# Fitting an antibody to DndE

The starting design is an antibody Fv that sits against helices of DndE, a DNA sulfur modification protein from Exiguobacterium.

Starting design: VH: QITLKESGPTLVKPTQTLTLTCTFSGFSLSTSIMTVSWIRQPPGKALEWLALIWYTGKKPNNPSLKSRLTVTKDTSKNQVVLTMTNMDPVDTATYYCARMKGSTGFDYWGQGTLVTVSS VL: DIQMTQSPSSLSTSVGDRVTITCRASQGVLLLVAWYQQKPGKAPKLLIYEASNLASGVASRFSGSGSGTDFTFTISSLQPEDVATYFCQQNYKVPFTFGQGTKLEIK

Target: MNYRLKLTEQTHLYFKEIANSTHITPNILARFAVGISLKNEKTPSSVKGQPISNFEINRATLTGEHDEMFKMMILQHAKRHIEEERYFPDYFNAHITRGAEELYQMFQFSRSTNQFLRELLALQEG

Backbone model:
Amino acid sequence: MNYRLKLTEQTHLYFKEIANSTHITPNILARFAVGISLKNEKTPSSVKGQPISNFEINRATLTGEHDEMFKMMILQHAKRHIEEERYFPDYFNAHITRGAEELYQMFQFSRSTNQFLRELLALQEG
Amino acid sequence: QITLKESGPTLVKPTQTLTLTCTFSGFSLSTSIMTVSWIRQPPGKALEWLALIWYTGKKPNNPSLKSRLTVTKDTSKNQVVLTMTNMDPVDTATYYCARMKGSTGFDYWGQGTLVTVSS
Amino acid sequence: DIQMTQSPSSLSTSVGDRVTITCRASQGVLLLVAWYQQKPGKAPKLLIYEASNLASGVASRFSGSGSGTDFTFTISSLQPEDVATYFCQQNYKVPFTFGQGTKLEIK
Repeated sequence: MNYRLKLTEQTHLYFKEIANSTHITPNILARFAVGISLKNEKTPSSVKGQPISNFEINRATLTGEHDEMFKMMILQHAKRHIEEERYFPDYFNAHITRGAEELYQMFQFSRSTNQFLRELLALQEG
Repeated sequence: QITLKESGPTLVKPTQTLTLTCTFSGFSLSTSIMTVSWIRQPPGKALEWLALIWYTGKKPNNPSLKSRLTVTKDTSKNQVVLTMTNMDPVDTATYYCARMKGSTGFDYWGQGTLVTVSS
Repeated sequence: DIQMTQSPSSLSTSVGDRVTITCRASQGVLLLVAWYQQKPGKAPKLLIYEASNLASGVASRFSGSGSGTDFTFTISSLQPEDVATYFCQQNYKVPFTFGQGTKLEIK
């Protein structure tokens, strides 16, 4: 079975620009975005109704060796039962989309790529 | 309805400290997506972005004014405060607070307050 | 800092004419340019964001295009109420910066 997730157009734009500056791939940026989104206790809004890009990431590439960790964190954050079909891609993409906005704000609010990279390293401690 | 309004003194003497308050309604700074910036416009001149405050406590400033600017927030009162030290006549401008949502432009502005710096 | 250079600095034209204003960034800003209208004594009003998206409640005669360093703002058919100063602005990286403005008048 092939689990695929399409980024919103806005998220794809953000990741493209950050990747261009930093050489960090979109799948790694998506992982940072989920981590950022999980800090907000509120459930992220659905991406339904937002323009969807043609940029697609399969689940194995997206989560790498940490698929069960992401699933555990997202389900724990929701604090209720989530069906597998709704967990991925829908809940996962909602977290990416919310976190991508803040990730791009981190990029915008830094004066240099080096400052942004230091801030990303600080997030990895969480 | 989203509104912002600047308040504070309209006349300041050189070397004094300016304190302006932005009071807003219809949105919150408790989430990452919303920011409020301070922007000024000298009479007949271009707009100059001064600073913003982010929900994390991060406070990016215009580097040309960095040592003179402090921005604080009170999320319970929906207020953002600009403090600018060592005022000079060249700082005479209309001061605005403005909201940005995500990566949009500044979609809501206060009416602005003219601050005149003179003896 | 990223400089935003507008052209022209002023423009006088007739009702119904097409108006074009350009903005050049000193380095690439992707699509992250906004355009504002400012009337005397008033705060700026957002017209266009992300180079080409029309802000809520803004008339369809306003449009924008461009990417990277070169951006264009267009009024398809000038109306009397469009007399104002227009600014571009980059929101790609702090400090956010504005063009010097284009004053638009009607003959």

Every structure and binding effect here is computed, not measured. Numbering runs sequentially along each chain, and antibody residues are marked heavy or light.

Heavy T35, L52, W54 and P60 gather around target F109, together with light V94 and F96. Heavy S32 and Y55 hydrogen-bond to target E102, while the light chain reaches target Q10, E17 and Q108. The baseline is the best design so far, initially this one.

## 1. Heavy S103→Y and light V94→T

Would these mutations be expected to raise or lower binding relative to the baseline?

Result: Lower it sharply, most likely. In the baseline, heavy S103 in CDR-H3 hydrogen-bonds to target Y14, and light V94 in CDR-L3 contacts target Q108 and F109. The variant cannot be placed reliably, so contacts offer no explanation.

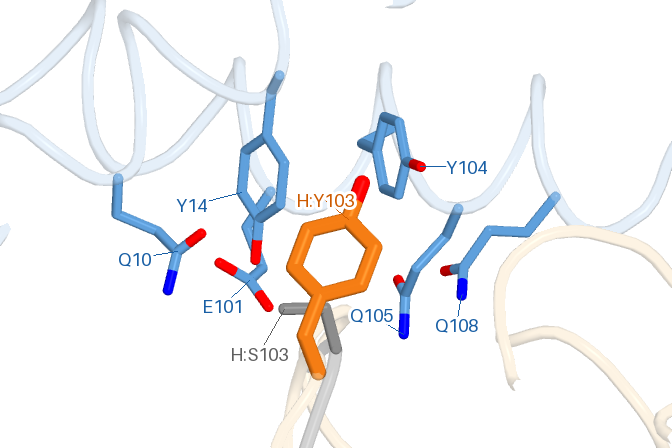
Heavy S103→Y overlaid on the baseline pose near target Y14 and Y104, with the old side chain gray, the new orange and target residues blue. Only one of the repeated predictions is pictured each time, with dashes for its possible hydrogen bonds; a bond that most other predictions lack is treated as absent in the text.

## 2. Heavy S103→T and light V94→P

In the model, does this pair tighten or loosen the complex?

Result: It tightens the modelled complex, and both mutations carry forward. Threonine keeps a hydroxyl and adds a methyl, retaining the bond to target Y14 while bonding to target Q10 and resting against target Y104. Proline stays against target F109 but, lacking an amide hydrogen, loses the backbone bond to target Q108. Neither mutation can be credited alone.

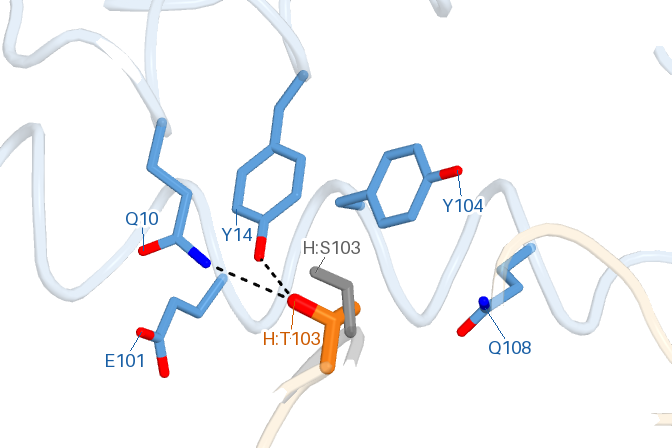
Heavy S103→T among target Q10, Y14 and Y104.

## 3. Light L30→W and light Y92→T

Which is predicted to bind more strongly, this variant or the baseline?

Result: The baseline, by a wide predicted margin. Light L30 in CDR-L1 and light Y92 in CDR-L3 both lie against target E17, the tyrosine also hydrogen-bonding to it. The variant's pose is uncertain, so crowding by tryptophan and threonine's shorter reach are only possible causes.

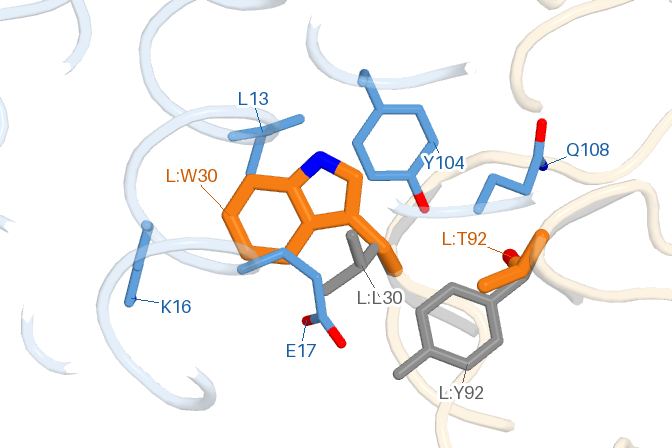
Light L30→W and Y92→T overlaid on the baseline pose near target L13, E17 and Y104.

## 4. Heavy T104→K and light Y92→K

Do these mutations sacrifice predicted binding strength?

Result: No, predicted strength improves, and both join the baseline. Heavy T104 has no steady partner, whereas lysine there forms a salt bridge with target E101. Light K92 replaces tyrosine's hydrogen bond to target E17 with another salt bridge. Matching these acidic residues plausibly helps, though each lysine's share is unknown.

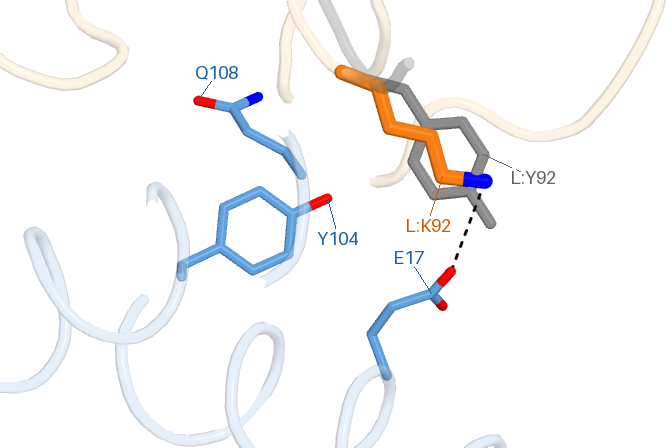
Light Y92→K beside target E17, Y104 and Q108.

## 5. Heavy L52→F

Up, down or flat: where does computed binding go?

Result: Far down in the model. Both side chains at this CDR-H2 position touch target F109, but heavy I33 loses its backbone bond to target Q105. The larger ring may push neighbouring residues out of place.

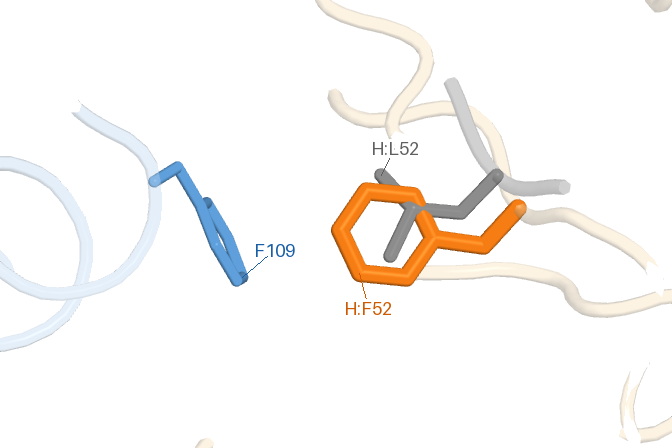
Heavy L52→F beside target F109.

## 6. Heavy G102→L and heavy K104→T

Should this CDR-H3 pair be expected to raise or lower binding?

Result: Most likely lower it, and greatly. Threonine removes the charge that pairs with target E101, and leucine adds bulk where glycine only grazes target E101 and Q105. Either could hurt, but no dependable pose emerges.

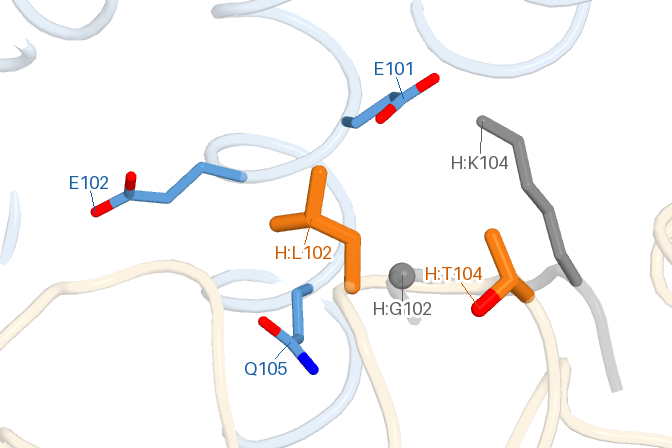
Heavy G102→L and K104→T near target E101, E102 and Q105.

## 7. Heavy P60→V

Does this mutation tighten or loosen the modelled complex?

Result: The modelled complex tightens, and valine is kept. Like proline, it rests against target F109, while nearby heavy K58 gains a hydrogen bond to that residue's backbone. Removing proline's constraint may let CDR-H2 settle more comfortably.

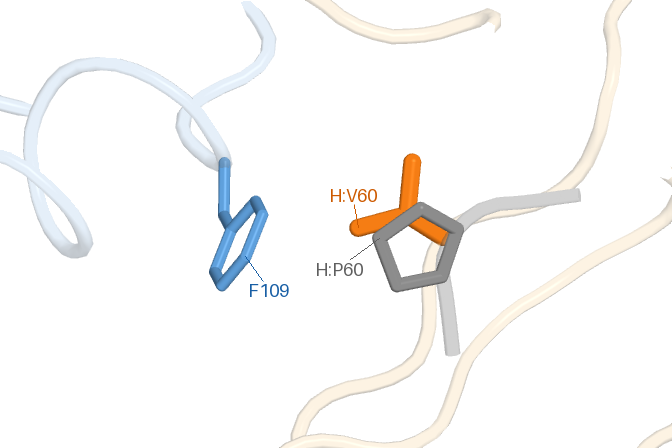
Heavy P60→V beside target F109.

## 8. Heavy W54→S

Rank this variant against the baseline: which is predicted to bind better?

Result: Neither; they look about equivalent, and tryptophan stays. In CDR-H2 it covers target E102, Q105, M106 and F109 and hydrogen-bonds to Q105. Serine only brushes target Q105 and F109. The contacts do not explain why losing so much costs so little.

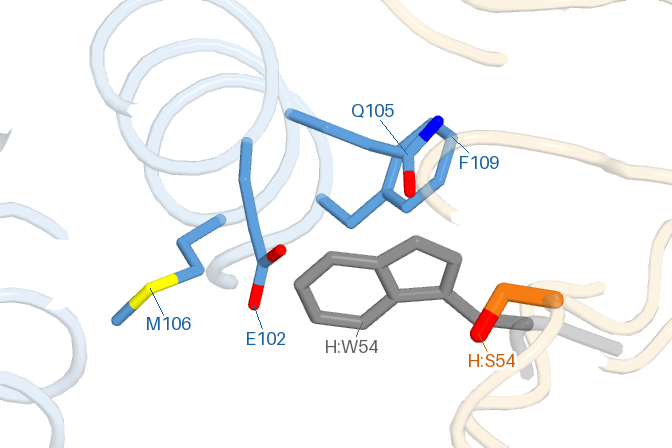
Heavy W54→S facing target E102, Q105, M106 and F109.

## 9. Heavy L52→A and light F96→H

Does this pair give up predicted strength?

Result: Yes, the predicted loss is large. Alanine hardly reaches target F109, which leucine lies against, and histidine loses phenylalanine's faint contact with it. Heavy K58 also loses its bond to the target backbone. A thinner hydrophobic lining around target F109 is a plausible cause.

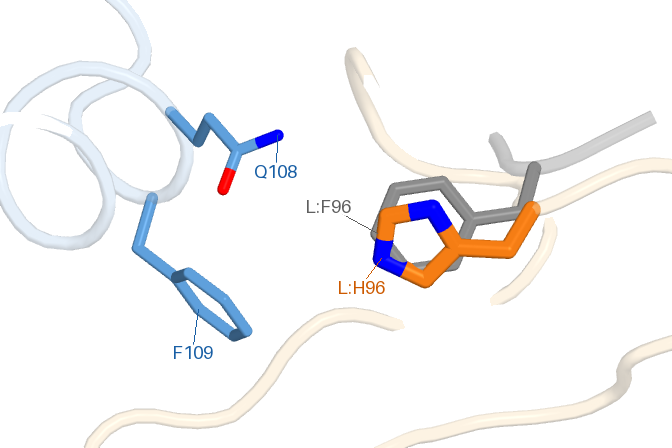
Light F96→H near target Q108 and F109.

## 10. Heavy Y55→P and light P94→E

Is predicted binding up, down or flat?

Result: Steeply down, by prediction. Proline cannot supply tyrosine's side-chain bond to target E102, and glutamate puts a charge where light P94 meets nonpolar target F109. Both explanations are inferences, since the variant has no trustworthy pose.

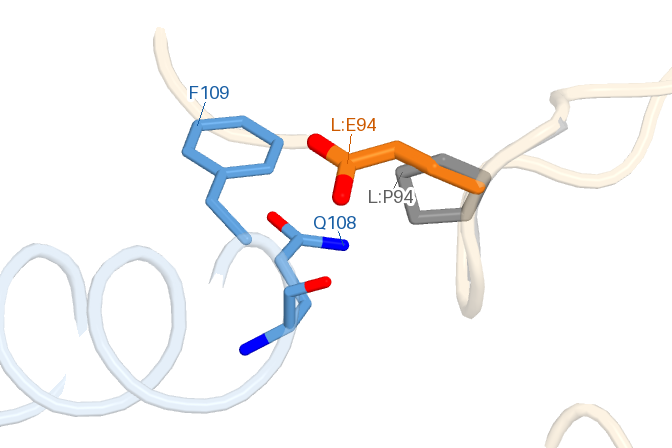
Light P94→E overlaid on the baseline pose near target Q108 and F109.

## 11. Heavy W54→F and light F96→L

Would these mutations be expected to raise or lower binding?

Result: Lower it substantially, most likely. Heavy F54 still touches target Q105 and F109 but loses tryptophan's hydrogen bond and its reach to target E102 and M106. Light L96 engages target F109 more fully, while heavy T35 loses contact with it. The two mutations' effects cannot be separated.

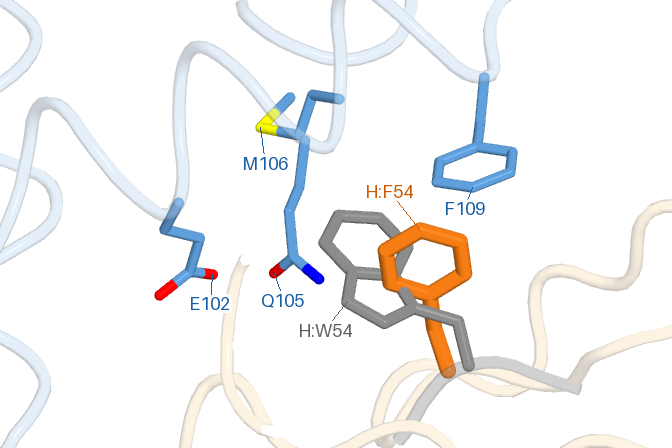
Heavy W54→F facing target E102, Q105, M106 and F109.

## 12. Heavy T35→N and light K92→L

Does the computed complex tighten or loosen?

Result: The computed complex loosens greatly. Asparagine in CDR-H1 gives up threonine's contact with target F109. Uncharged leucine loses the salt bridge to target E17 and the backbone bond to target Q108. Those polar losses may matter, though neither mutation is tested alone.

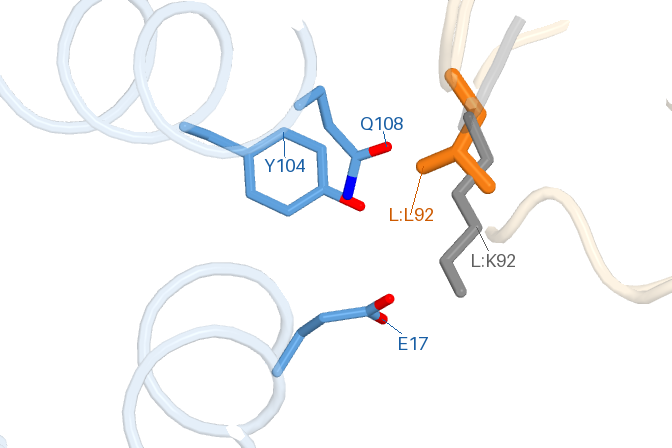
Light K92→L near target E17, Y104 and Q108.

## 13. Heavy T35→S

Which ranks higher in predicted binding, variant or baseline?

Result: The variant appears stronger in the model and becomes the baseline. Serine also gives up contact with target F109, but heavy G102 gains a backbone bond to target Q105, and heavy T103 gains hydrogen bonds to target E101. Dropping a methyl may let CDR-H3 settle. The heavy G102 bond also appears in variants 9, 11 and 12, so it does not guarantee improvement.

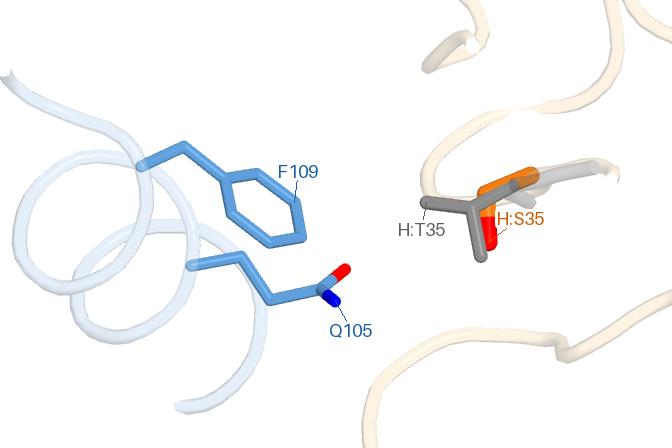
Heavy T35→S near target Q105 and F109.

## 14. Heavy S32→T and light K92→R

Is predicted strength sacrificed here?

Result: No, predicted strength is roughly preserved, and the baseline stands. Arginine stays positive, keeping the salt bridge to target E17 and the backbone bond to target Q108. Threonine in CDR-H1 loses serine's hydrogen bond to target E102. The effects may be small or may cancel.

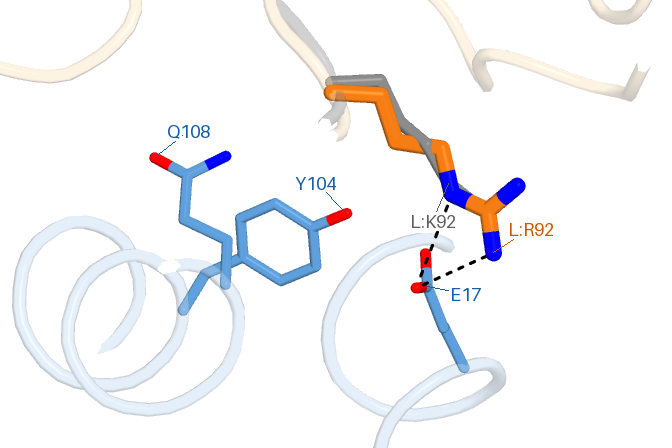
Light K92→R beside target E17, Y104 and Q108.

## 15. Heavy W54→Y

Up, down or flat: how does modelled binding respond?

Result: Down, with a large predicted drop. Tyrosine lies against target Q105 and F109 but loses the hydrogen bond to Q105 and the packing against target E102 and M106. Serine loses these too at little cost in an earlier baseline, so an awkwardly fitting ring may be the better explanation.

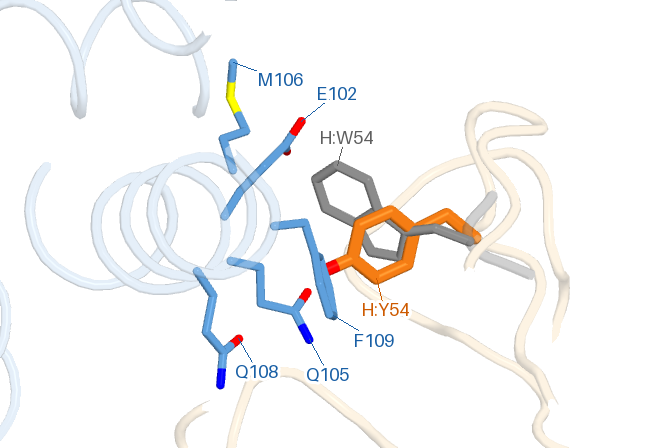
Heavy W54→Y facing target E102, Q105, M106 and F109.

## 16. Heavy G102→A

Is this mutation expected to raise or lower binding?

Result: Lower it, most likely. Alanine keeps the backbone bond to target Q105 and now touches target E101, but heavy T103 loses its hydrogen bonds to that glutamate. The added methyl may displace a more useful polar interaction.

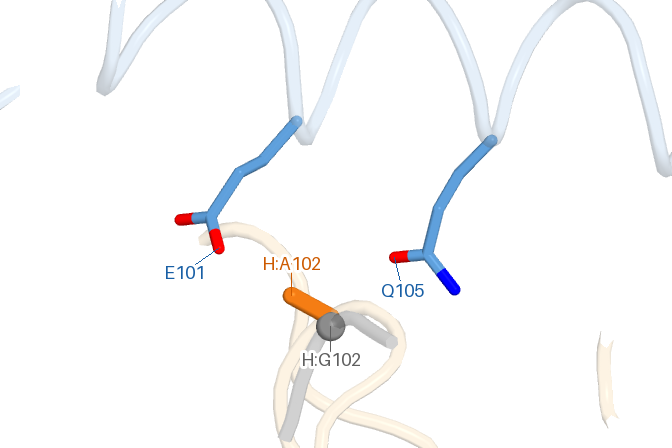
Heavy G102→A beside target E101 and Q105.

## 17. Heavy W54→M

In the model, does methionine tighten or loosen the complex?

Result: It loosens the modelled complex. Methionine reaches only target Q105 and F109, without tryptophan's hydrogen bond. Heavy I33 gains contact with target Q105, but heavy G102 and T103 lose their bonds to target Q105 and E101, respectively. Given serine's neutral result, this rearrangement may matter more than the lost surface.

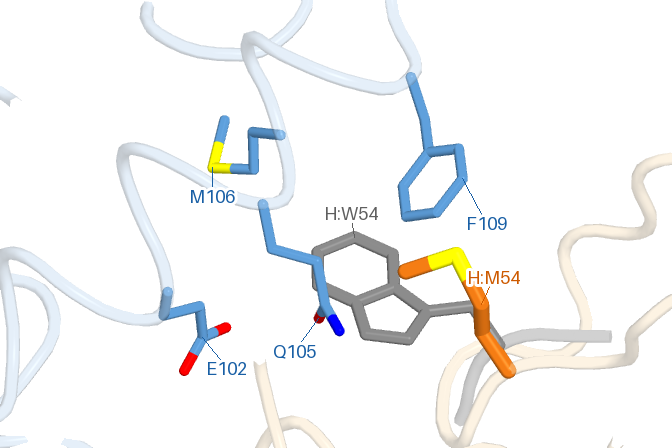
Heavy W54→M facing target E102, Q105, M106 and F109.

## What DndE wants from a binder

The best design is variant 13, predicted to bind far better than the start. It carries heavy T35→S, P60→V, S103→T and T104→K, with light Y92→K and V94→P.

Final design: VH: QITLKESGPTLVKPTQTLTLTCTFSGFSLSTSIMSVSWIRQPPGKALEWLALIWYTGKKVNNPSLKSRLTVTKDTSKNQVVLTMTNMDPVDTATYYCARMKGTKGFDYWGQGTLVTVSS VL: DIQMTQSPSSLSTSVGDRVTITCRASQGVLLLVAWYQQKPGKAPKLLIYEASNLASGVASRFSGSGSGTDFTFTISSLQPEDVATYFCQQNKKPPFTFGQGTKLEIK

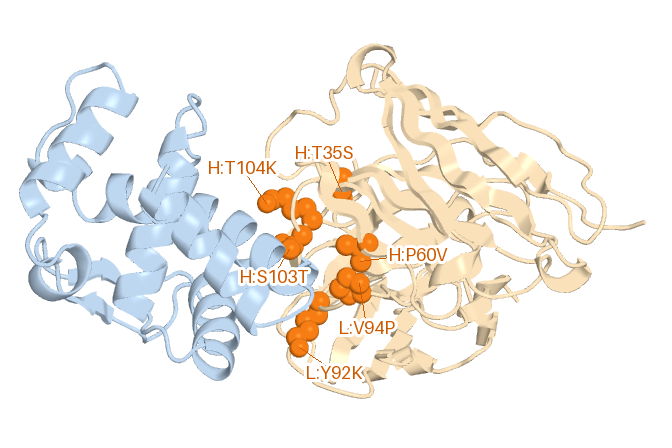
The final complex, with the target pale blue, the antibody pale orange and side chains that differ from the start as orange spheres.

The predictions favor a nonpolar cradle for target F109, built from heavy L52, W54 and V60 and light P94. They also favor positive side chains facing the target's acids: heavy K104 at target E101, heavy K58 at target E119, and lysine, or perhaps arginine, at light 92 for target E17. Hydroxyl groups complete the fit, with heavy T103 bonding to target Y14 and E101, and heavy S32 and Y55 to target E102. Small residues suit heavy 35 and 102.

The predictions argue against phenylalanine at heavy 52, added bulk at heavy 102, and tyrosine or methionine at heavy 54, although serine is tolerated there. With less certainty, because the mutations come in pairs, they also discourage removing the positive charges at heavy 104 and light 92, shrinking heavy 52, or placing an acid beside target F109.